# Designing a minibinder for urease subunit gamma

A phenylalanine stands out from one helix of the target, bacterial urease subunit gamma, offering an aromatic ring to a partner. Nearby lie methionine, leucine and several charged side chains. All structures and binding outcomes here are computed, not measured.

Target sequence: MILNPIEKEKLFLFMAGELAKQRKEKGLKLNYPEAAAILSCFILEGAREGKSVATLMKEGKHVLTADDVMEGIPEMLDHIQVEATFPDGTKLVTIHDPIQ

Starting binder, a helical protein of 86 residues: QLSEAQQLAYNAVESIAYDVENGNYEDYDMEIVLSYARAMLSILEEMVEESDDEEDDEEIREFIELLEELIDVLEKIAAKKKKKKQ

This is the structural model for those sequences.
Amino acid sequence: MILNPIEKEKLFLFMAGELAKQRKEKGLKLNYPEAAAILSCFILEGAREGKSVATLMKEGKHVLTADDVMEGIPEMLDHIQVEATFPDGTKLVTIHDPIQ
Amino acid sequence: QLSEAQQLAYNAVESIAYDVENGNYEDYDMEIVLSYARAMLSILEEMVEESDDEEDDEEIREFIELLEELIDVLEKIAAKKKKKKQ
């Protein structure tokens, strides 16, 4: 079975987020790419579940805390933007200051 | 050349590979890590086979090498654990 390029990208993002979650669950401080992967995966999963953009923007601020990440990451990751597929179409989701 | 999603996946795999090399692997779900590493490897190998430009494949080949090394080490660890149970 051959995945198209968009399907390949979403699968990589999903797997990256899932692997980074294992590190978070073990109590390890996350680096910038790991935090980004987890937040992006949250957006993709929430969109497929039919959550609204507004809901994802609100809930996304509670996915990671400053204690979950290495020092400086909350300030470096001042926003995350993901193009996600909702049941009614593809939309751009932006979460500002997602780590608190 | 790796895409943004592929770069995030590379970093996640590299971080786990580092922990495994240092003996810090007890807390990982090895079956899940192996499953995803094998899936990534399969996709990346397909991308290399479809590519006409070997120069564009350099980062993809680096990712493939990282995955192959991680899979090999994890499989050896799993084999040792199986022997200890017997």
């Amino acid at each position: 079975m051959i995945l198209n390029p968009i399907e390949k990208e979403k699968l990589f993002l999903f797997m990256a987020g899932e692997l980074a979650k294992q590190r978070k669950e073990k109590g390890l401080k996350l680096n910038y790419p790991e935090a980004a992967a987890i937040l992006s995966c949250f957006i993709l999963e929430g969109a497929r579940e039919g959550k609204s953009v507004a809901t994802l923007m609100k809930e996304g601020k509670h996915v990671l805390t400053a204690d979950d990440v290495m020092e400086g990451i909350p300030e470096m990751l001042d926003h995350i933007q993901v193009e996600a597929t909702f049941p009614d179409g593809t939309k751009l989701v932006t979460i500002h200051d997602p780590i608190q | 050349q790796l895409s943004e999603a592929q770069q995030l996946a590379y970093n996640a795999v590299e971080s786990i590979a580092y922990d495994v090399e240092n003996g810090n692997y007890e807390d990982y779900d090895m079956e899940i890590v192996l499953s995803y590493a094998r899936a990534m490897l399969s996709i990346l190998e397909e991308m290399v086979e479809e590519s006409d430009d070997e120069e564009d494949d350099e980062e993809i080949r680096e990712f493939i090498e990282l995955l192959e090394e991680l899979i090999d080490v994890l499989e050896k660890i799993a084999a040792k654990k199986k022997k200890k149970k017997q």

That phenylalanine is the target's F12. It meets the binder's first two helices, while the loop between them lies against target Q22, R23 and K26. Each trial makes mutations in the parent, the best design so far, and is compared with it.

## The hydrophobic middle and its edges

Is A39K/M40D bad news for predicted binding? Yes, it suffers. Binder M40 rests against target F12 and M15, and D40 keeps those neighbors but sets a charge against them. Binder A39 only grazes M15, and K39 finds no lasting partner. The cost of shielding a carboxylate from water is a plausible cause, though the two mutations are not tested apart.

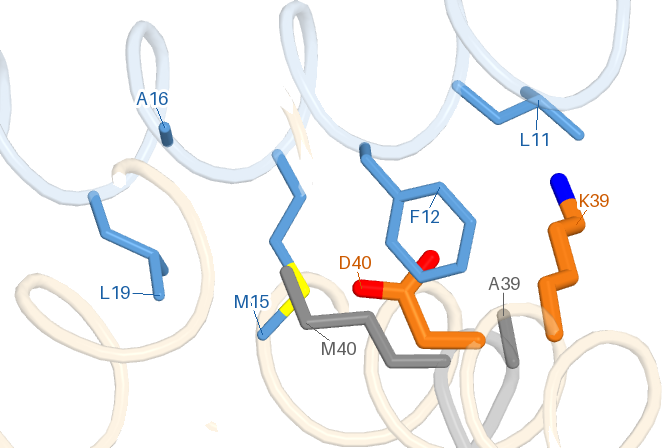
M40D and A39K near target F12 and M15, with old side chains in gray, new ones in orange and target residues in blue. In every panel, a dashed line is a polar contact in that particular model; some don't hold up in repeat predictions, and the text doesn't count them.

Does D19A/D27M/E46D improve modelled binding? No, it is a regression. Binder A19 cannot keep the salt bridge from D19 to target R23, and shortening binder E46 to aspartate loses the bridge to target K8. Binder M27 retains contact with target K26 and adds L28, which apparently does not make up for the lost charge pairs.

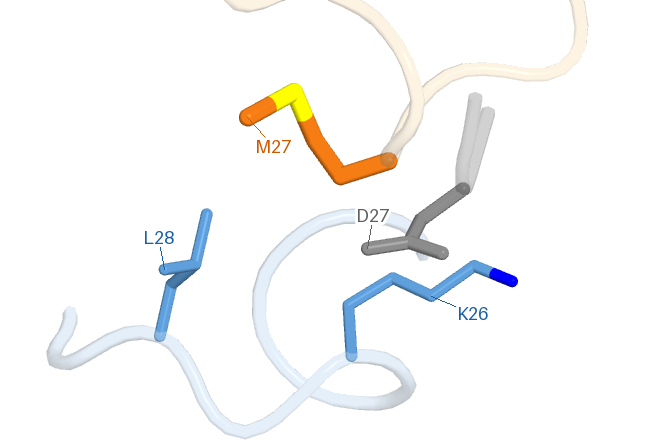
D27M beside target K26 and L28.

True or false: A5S/I43Y changes predicted binding very little. False; it deteriorates. Binder I43 fits against target K8, L11 and F12, whereas the larger Y43 lets go of K8. Binder S5 stays against target L13 and hydrogen-bonds to the backbone of E9. Tyrosine may fit this spot poorly, but the serine could share the blame.

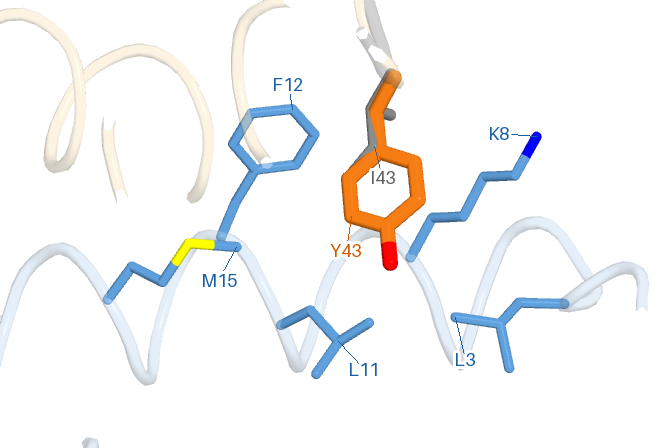
I43Y among target L3, K8, L11, F12 and M15.

Suppose I16L/I32V/F63N were introduced: what would happen to computed binding? It would probably weaken. Binder I16 contacts target L19, but L16, the same size with different branching, does not. Binder V32 trades a faint touch on target Q22 for contact with E18. N63 loses the light contact of F63 with target F12, and removing an aromatic ring may also loosen the binder's own core.

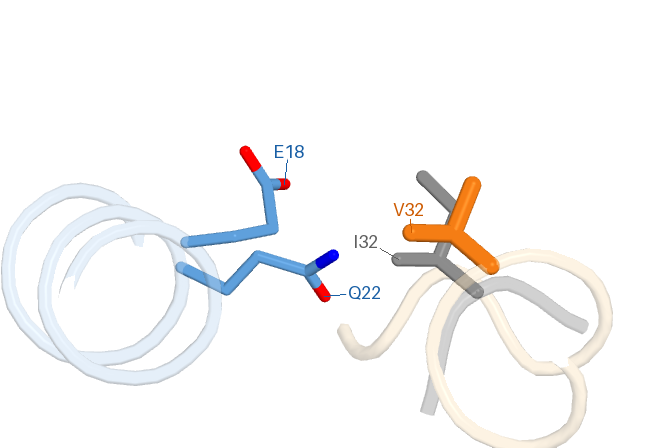
I32V near target E18 and Q22.

## Along the binder's helices and connecting loop

Compared with the parent, does A9I/D19E have better predicted binding? No, it declines sharply, and the model cannot place the binder with confidence. In the parent, binder A9 sits just off target F12 and A16, while D19 pairs with target R23. Isoleucine may crowd the interface, and glutamate keeps the charge but changes its reach. Without a reliable structure, both ideas remain guesses.

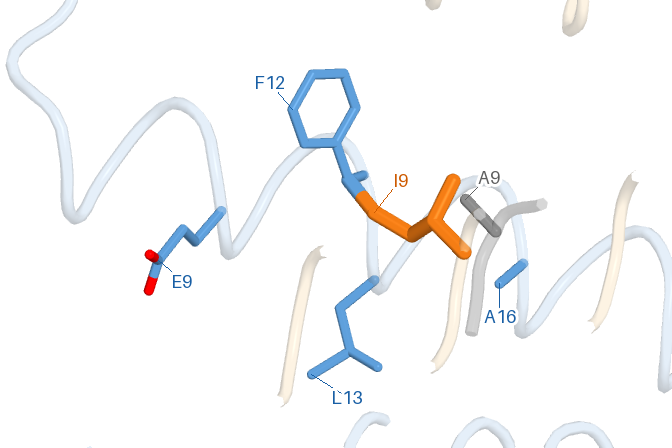
A9I near target E9, F12, L13 and A16.

True or false: A12V/Y36F boosts predicted affinity. True, it goes up. Binder A12 reaches only target L19, while V12 also meets A20 and E34, suggesting that it fills spare room. Binder F36 covers target M15, E18 and L19 just as the tyrosine does. Elsewhere, binder D27 gains a salt bridge to target K26, and binder A39 settles against M15. Both mutations are carried forward in the new parent.

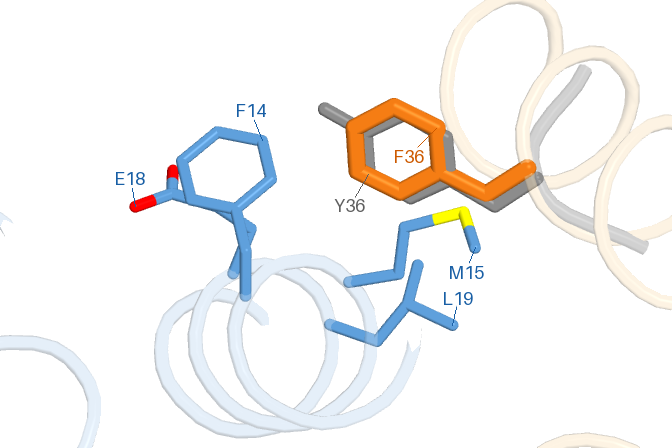
Y36F against target F14, M15, E18 and L19.

Does A9M/Y28M spell trouble for modelled binding? Yes, it suffers badly, with no dependable bound arrangement. The parent's Y28 lies across target Q22, R23 and K26 and hydrogen-bonds to R23. Methionine has neither the flat ring nor the hydroxyl for that role. Binder position 9 is also enlarged again, so crowding near target F12 is another possibility.

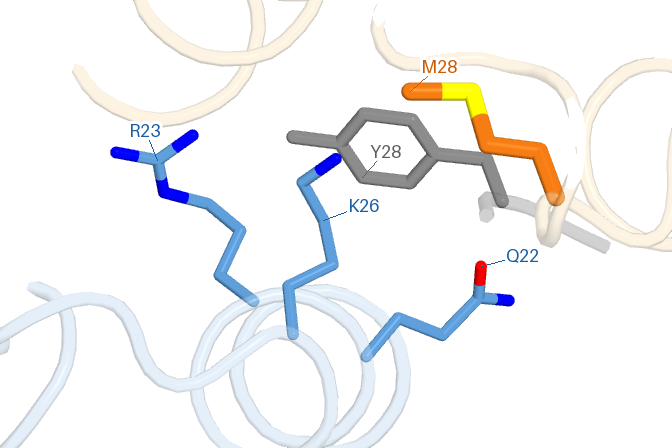
Y28M near target Q22, R23 and K26, with the variant laid onto the earlier design's pose.

Is F36Y/R61E an improvement in predicted binding? No; it is about the same, and the parent stays. Binder Y36 meets the same target M15, E18 and L19 as F36, and binder position 61 makes no lasting target contact with either charge. The hydroxyl seems to matter little, which points to A12V as the likelier source of the earlier gain.

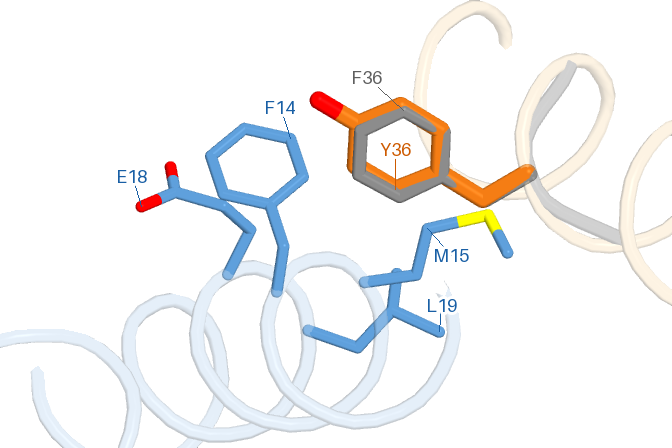
F36Y beside target F14, M15, E18 and L19.

True or false: Y28V/M40F leaves computed binding nearly unchanged. False; it deteriorates greatly. Binder V28 merely brushes target K26, giving up the tyrosine's hold on Q22 and R23. Binder F40 still meets target F12 and M15, but the first helix rearranges its contacts, with binder S15 leaving target R23 and E34 for N31. The smaller loop residue, the stiffer ring at 40, or both may shift the fit.

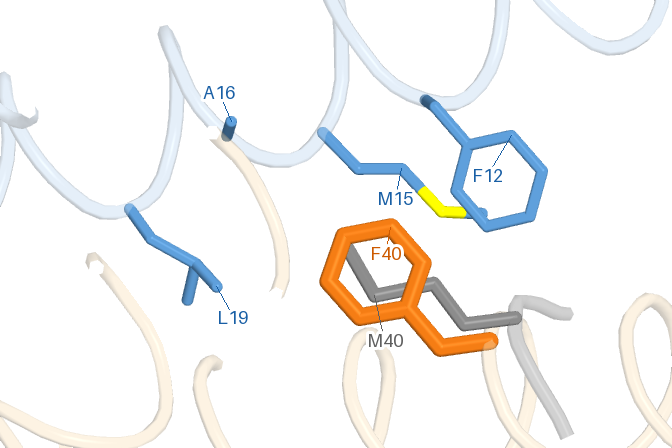
M40F near target F12, M15, A16 and L19.

What would happen to predicted binding if L8Y/D19Q were introduced? It would probably weaken a great deal. Binder Y8 contacts target P33 and A36, as L8 does, so its bulk brings no new partner. Neutral Q19 loses the salt bridge and scarcely reaches target R23. Binder S15 and I16 also lose R23, and S15 loses its hydrogen bond to target E34. The charge pair may help seat this whole stretch, although the tyrosine could disturb it too.

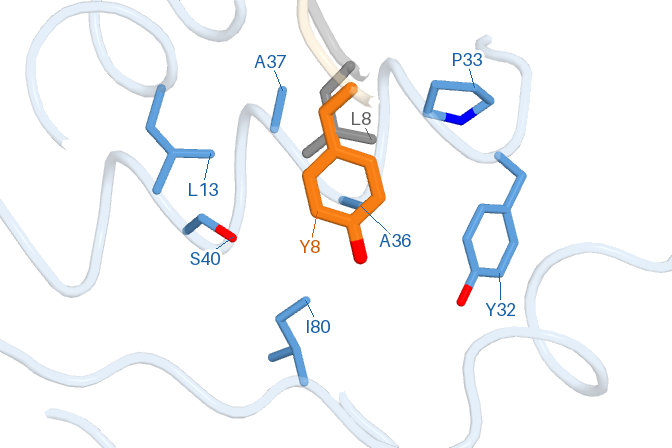
L8Y near target L13, Y32, P33, A36 and A37.

## The ends of the site

Has modelled binding improved over the parent with D29I/E50V? No, it has fallen steeply, and no trustworthy complex emerges. In the parent, binder E50 forms a salt bridge with target K8, which valine cannot do. Binder D29 hydrogen-bonds to target Q22 through the backbone. Isoleucine could in principle keep that bond, but may favor a different loop shape.

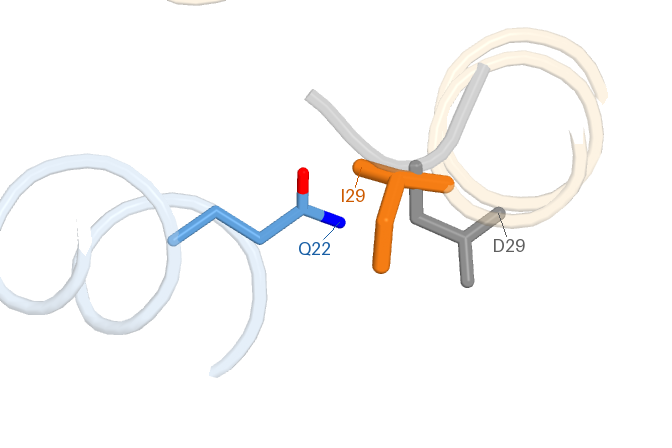
D29I near target Q22, with the variant laid onto the earlier design's pose.

True or false: L8N/I43V/E50Q raises expected affinity. False; it goes down. Binder N8 keeps target P33 but loses A36, while the smaller V43 still reaches target K8 and F12. Binder Q50 has roughly the shape of glutamate without its charge, and only skims target I2 and K8. The lost salt bridge and reduced nonpolar coverage could both contribute.

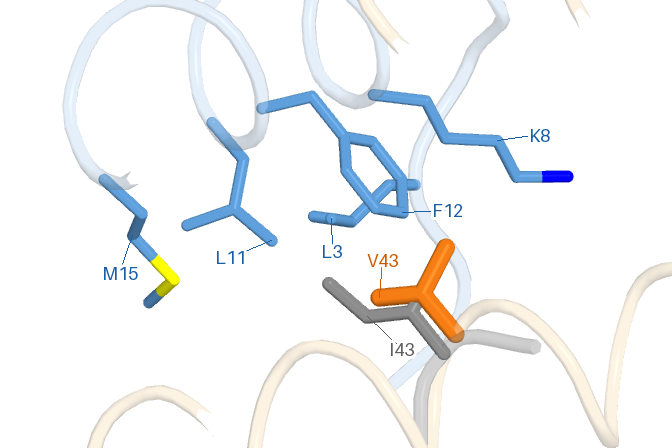
I43V among target L3, K8, L11, F12 and M15.

Is Q6A/F36W/E50Y bad news for computed binding? Yes, it suffers heavily. Binder A6 stays by target F12 but loses the hydrogen bond from Q6 to target E9. Binder W36 retains target M15 and L19 while exchanging E18 for F14. Binder Y50 rests on target I2 in place of the salt bridge to K8. The new aromatic contacts seem poor compensation for the polar ones given up.

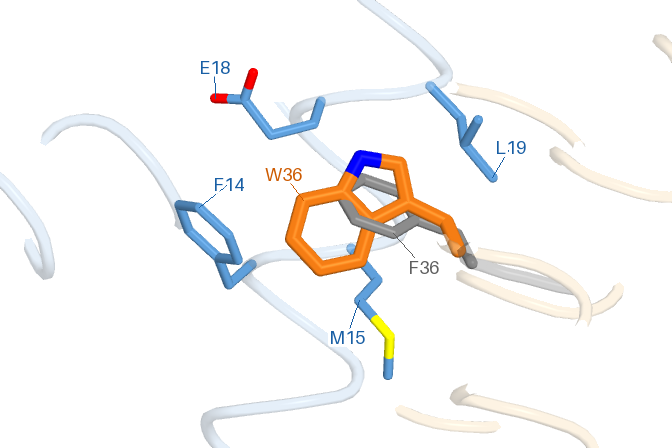
W36, from the F36W mutation, beside target F14, M15, E18 and L19.

Does A5G/D27G/I32Q represent an improvement in predicted binding? Yes, it does. Binder I32 lies only loosely by target L19 and Q22, whereas Q32 hydrogen-bonds to Q22, a good match of amide to amide. Binder G5 exchanges side-chain contact with target E9 and L13 for a backbone hydrogen bond to E9. Binder G27 gives up the salt bridge to target K26, but binder E26 gains a backbone hydrogen bond to that lysine. Glycine may let the backbone settle more closely, though no single mutation can be credited. All three pass into the new parent.

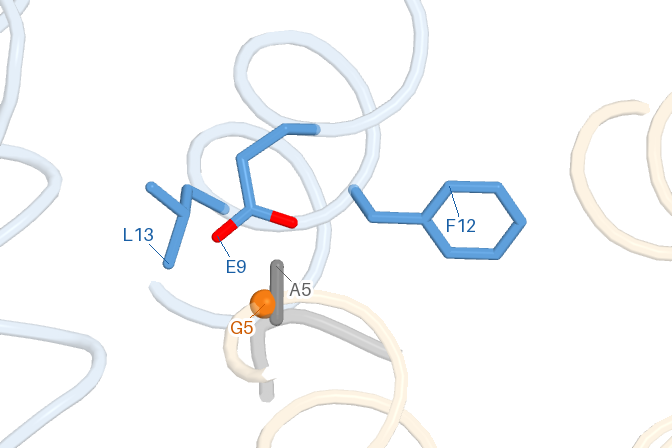
A5G near target E9, F12 and L13.

## Around the target's R23

True or false: N24D/Y28F/F36N makes little difference to modelled binding. False; it worsens. Binder F28 still spans target Q22, R23 and K26 but has no hydroxyl to bond with R23. Binder N36 loses target E18 and offers a small polar group to M15 and L19, probably a poorer match than a ring. Binder position 24 remains only marginally in touch with target K26, despite its new negative charge.

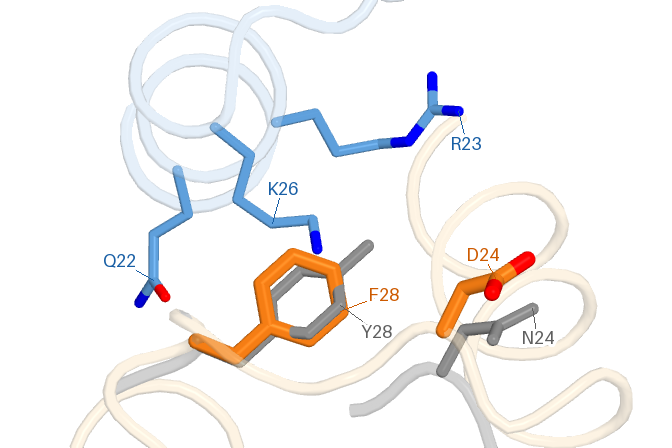
Y28F and N24D near target Q22, R23 and K26.

Suppose the binder carried I16D/Y28T/M40I: how would predicted binding respond? It would probably weaken severely, as the model finds no convincing placement. In the parent, binder I16 lies against target L19 and R23. Aspartate might suit the arginine but would be a poor neighbor for the leucine. Threonine at 28 lacks the tyrosine's reach, and branched I40 may not follow target F12 and M15 as methionine does. Their separate effects are unknown.

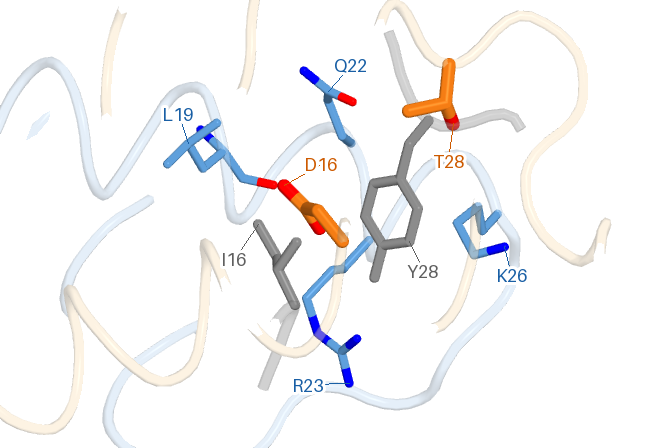
I16D and Y28T near target L19, Q22, R23 and K26, with the variant laid onto the earlier design's pose.

## What the target asks of a binder

The best design carries A5G/A12V/D27G/I32Q/Y36F. It is predicted to bind better than the starting design, and its interface is modelled with confidence.

Final sequence: QLSEGQQLAYNVVESIAYDVENGNYEGYDMEQVLSFARAMLSILEEMVEESDDEEDDEEIREFIELLEELIDVLEKIAAKKKKKKQ

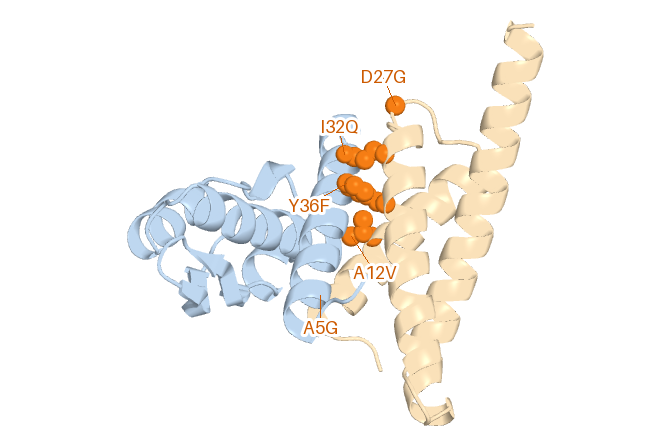
The whole final complex, with the target in pale blue, the binder in pale orange and side chains that differ from the start as orange spheres.

Because every trial combines mutations, the preferences at single positions are inferences. The predictions favor a closely fitted nonpolar middle: binder M40, I43 and L44 around target F12, binder V12 and I16 against target L19, and phenylalanine or tyrosine at binder 36 over target M15. Binder L8 covers target P33 and A36, and alanine is the safest choice at binder 9.

Around that middle, the predictions favor specific polar partners. Target R23 is served by binder D19 and by both the ring and hydroxyl of Y28. Target K8 pairs with binder E50, and target E34 with binder S15. The best design also has glutamine at binder 32 facing target Q22, with glycines at 5 and 27 near backbone hydrogen bonds.

The changes to avoid are those that accompany weaker predicted binding: replacing binder D19, Y28, M40 or E50, enlarging position 9, placing bulky rings at 8 or 43, and putting charged or small polar side chains against the target's nonpolar patch.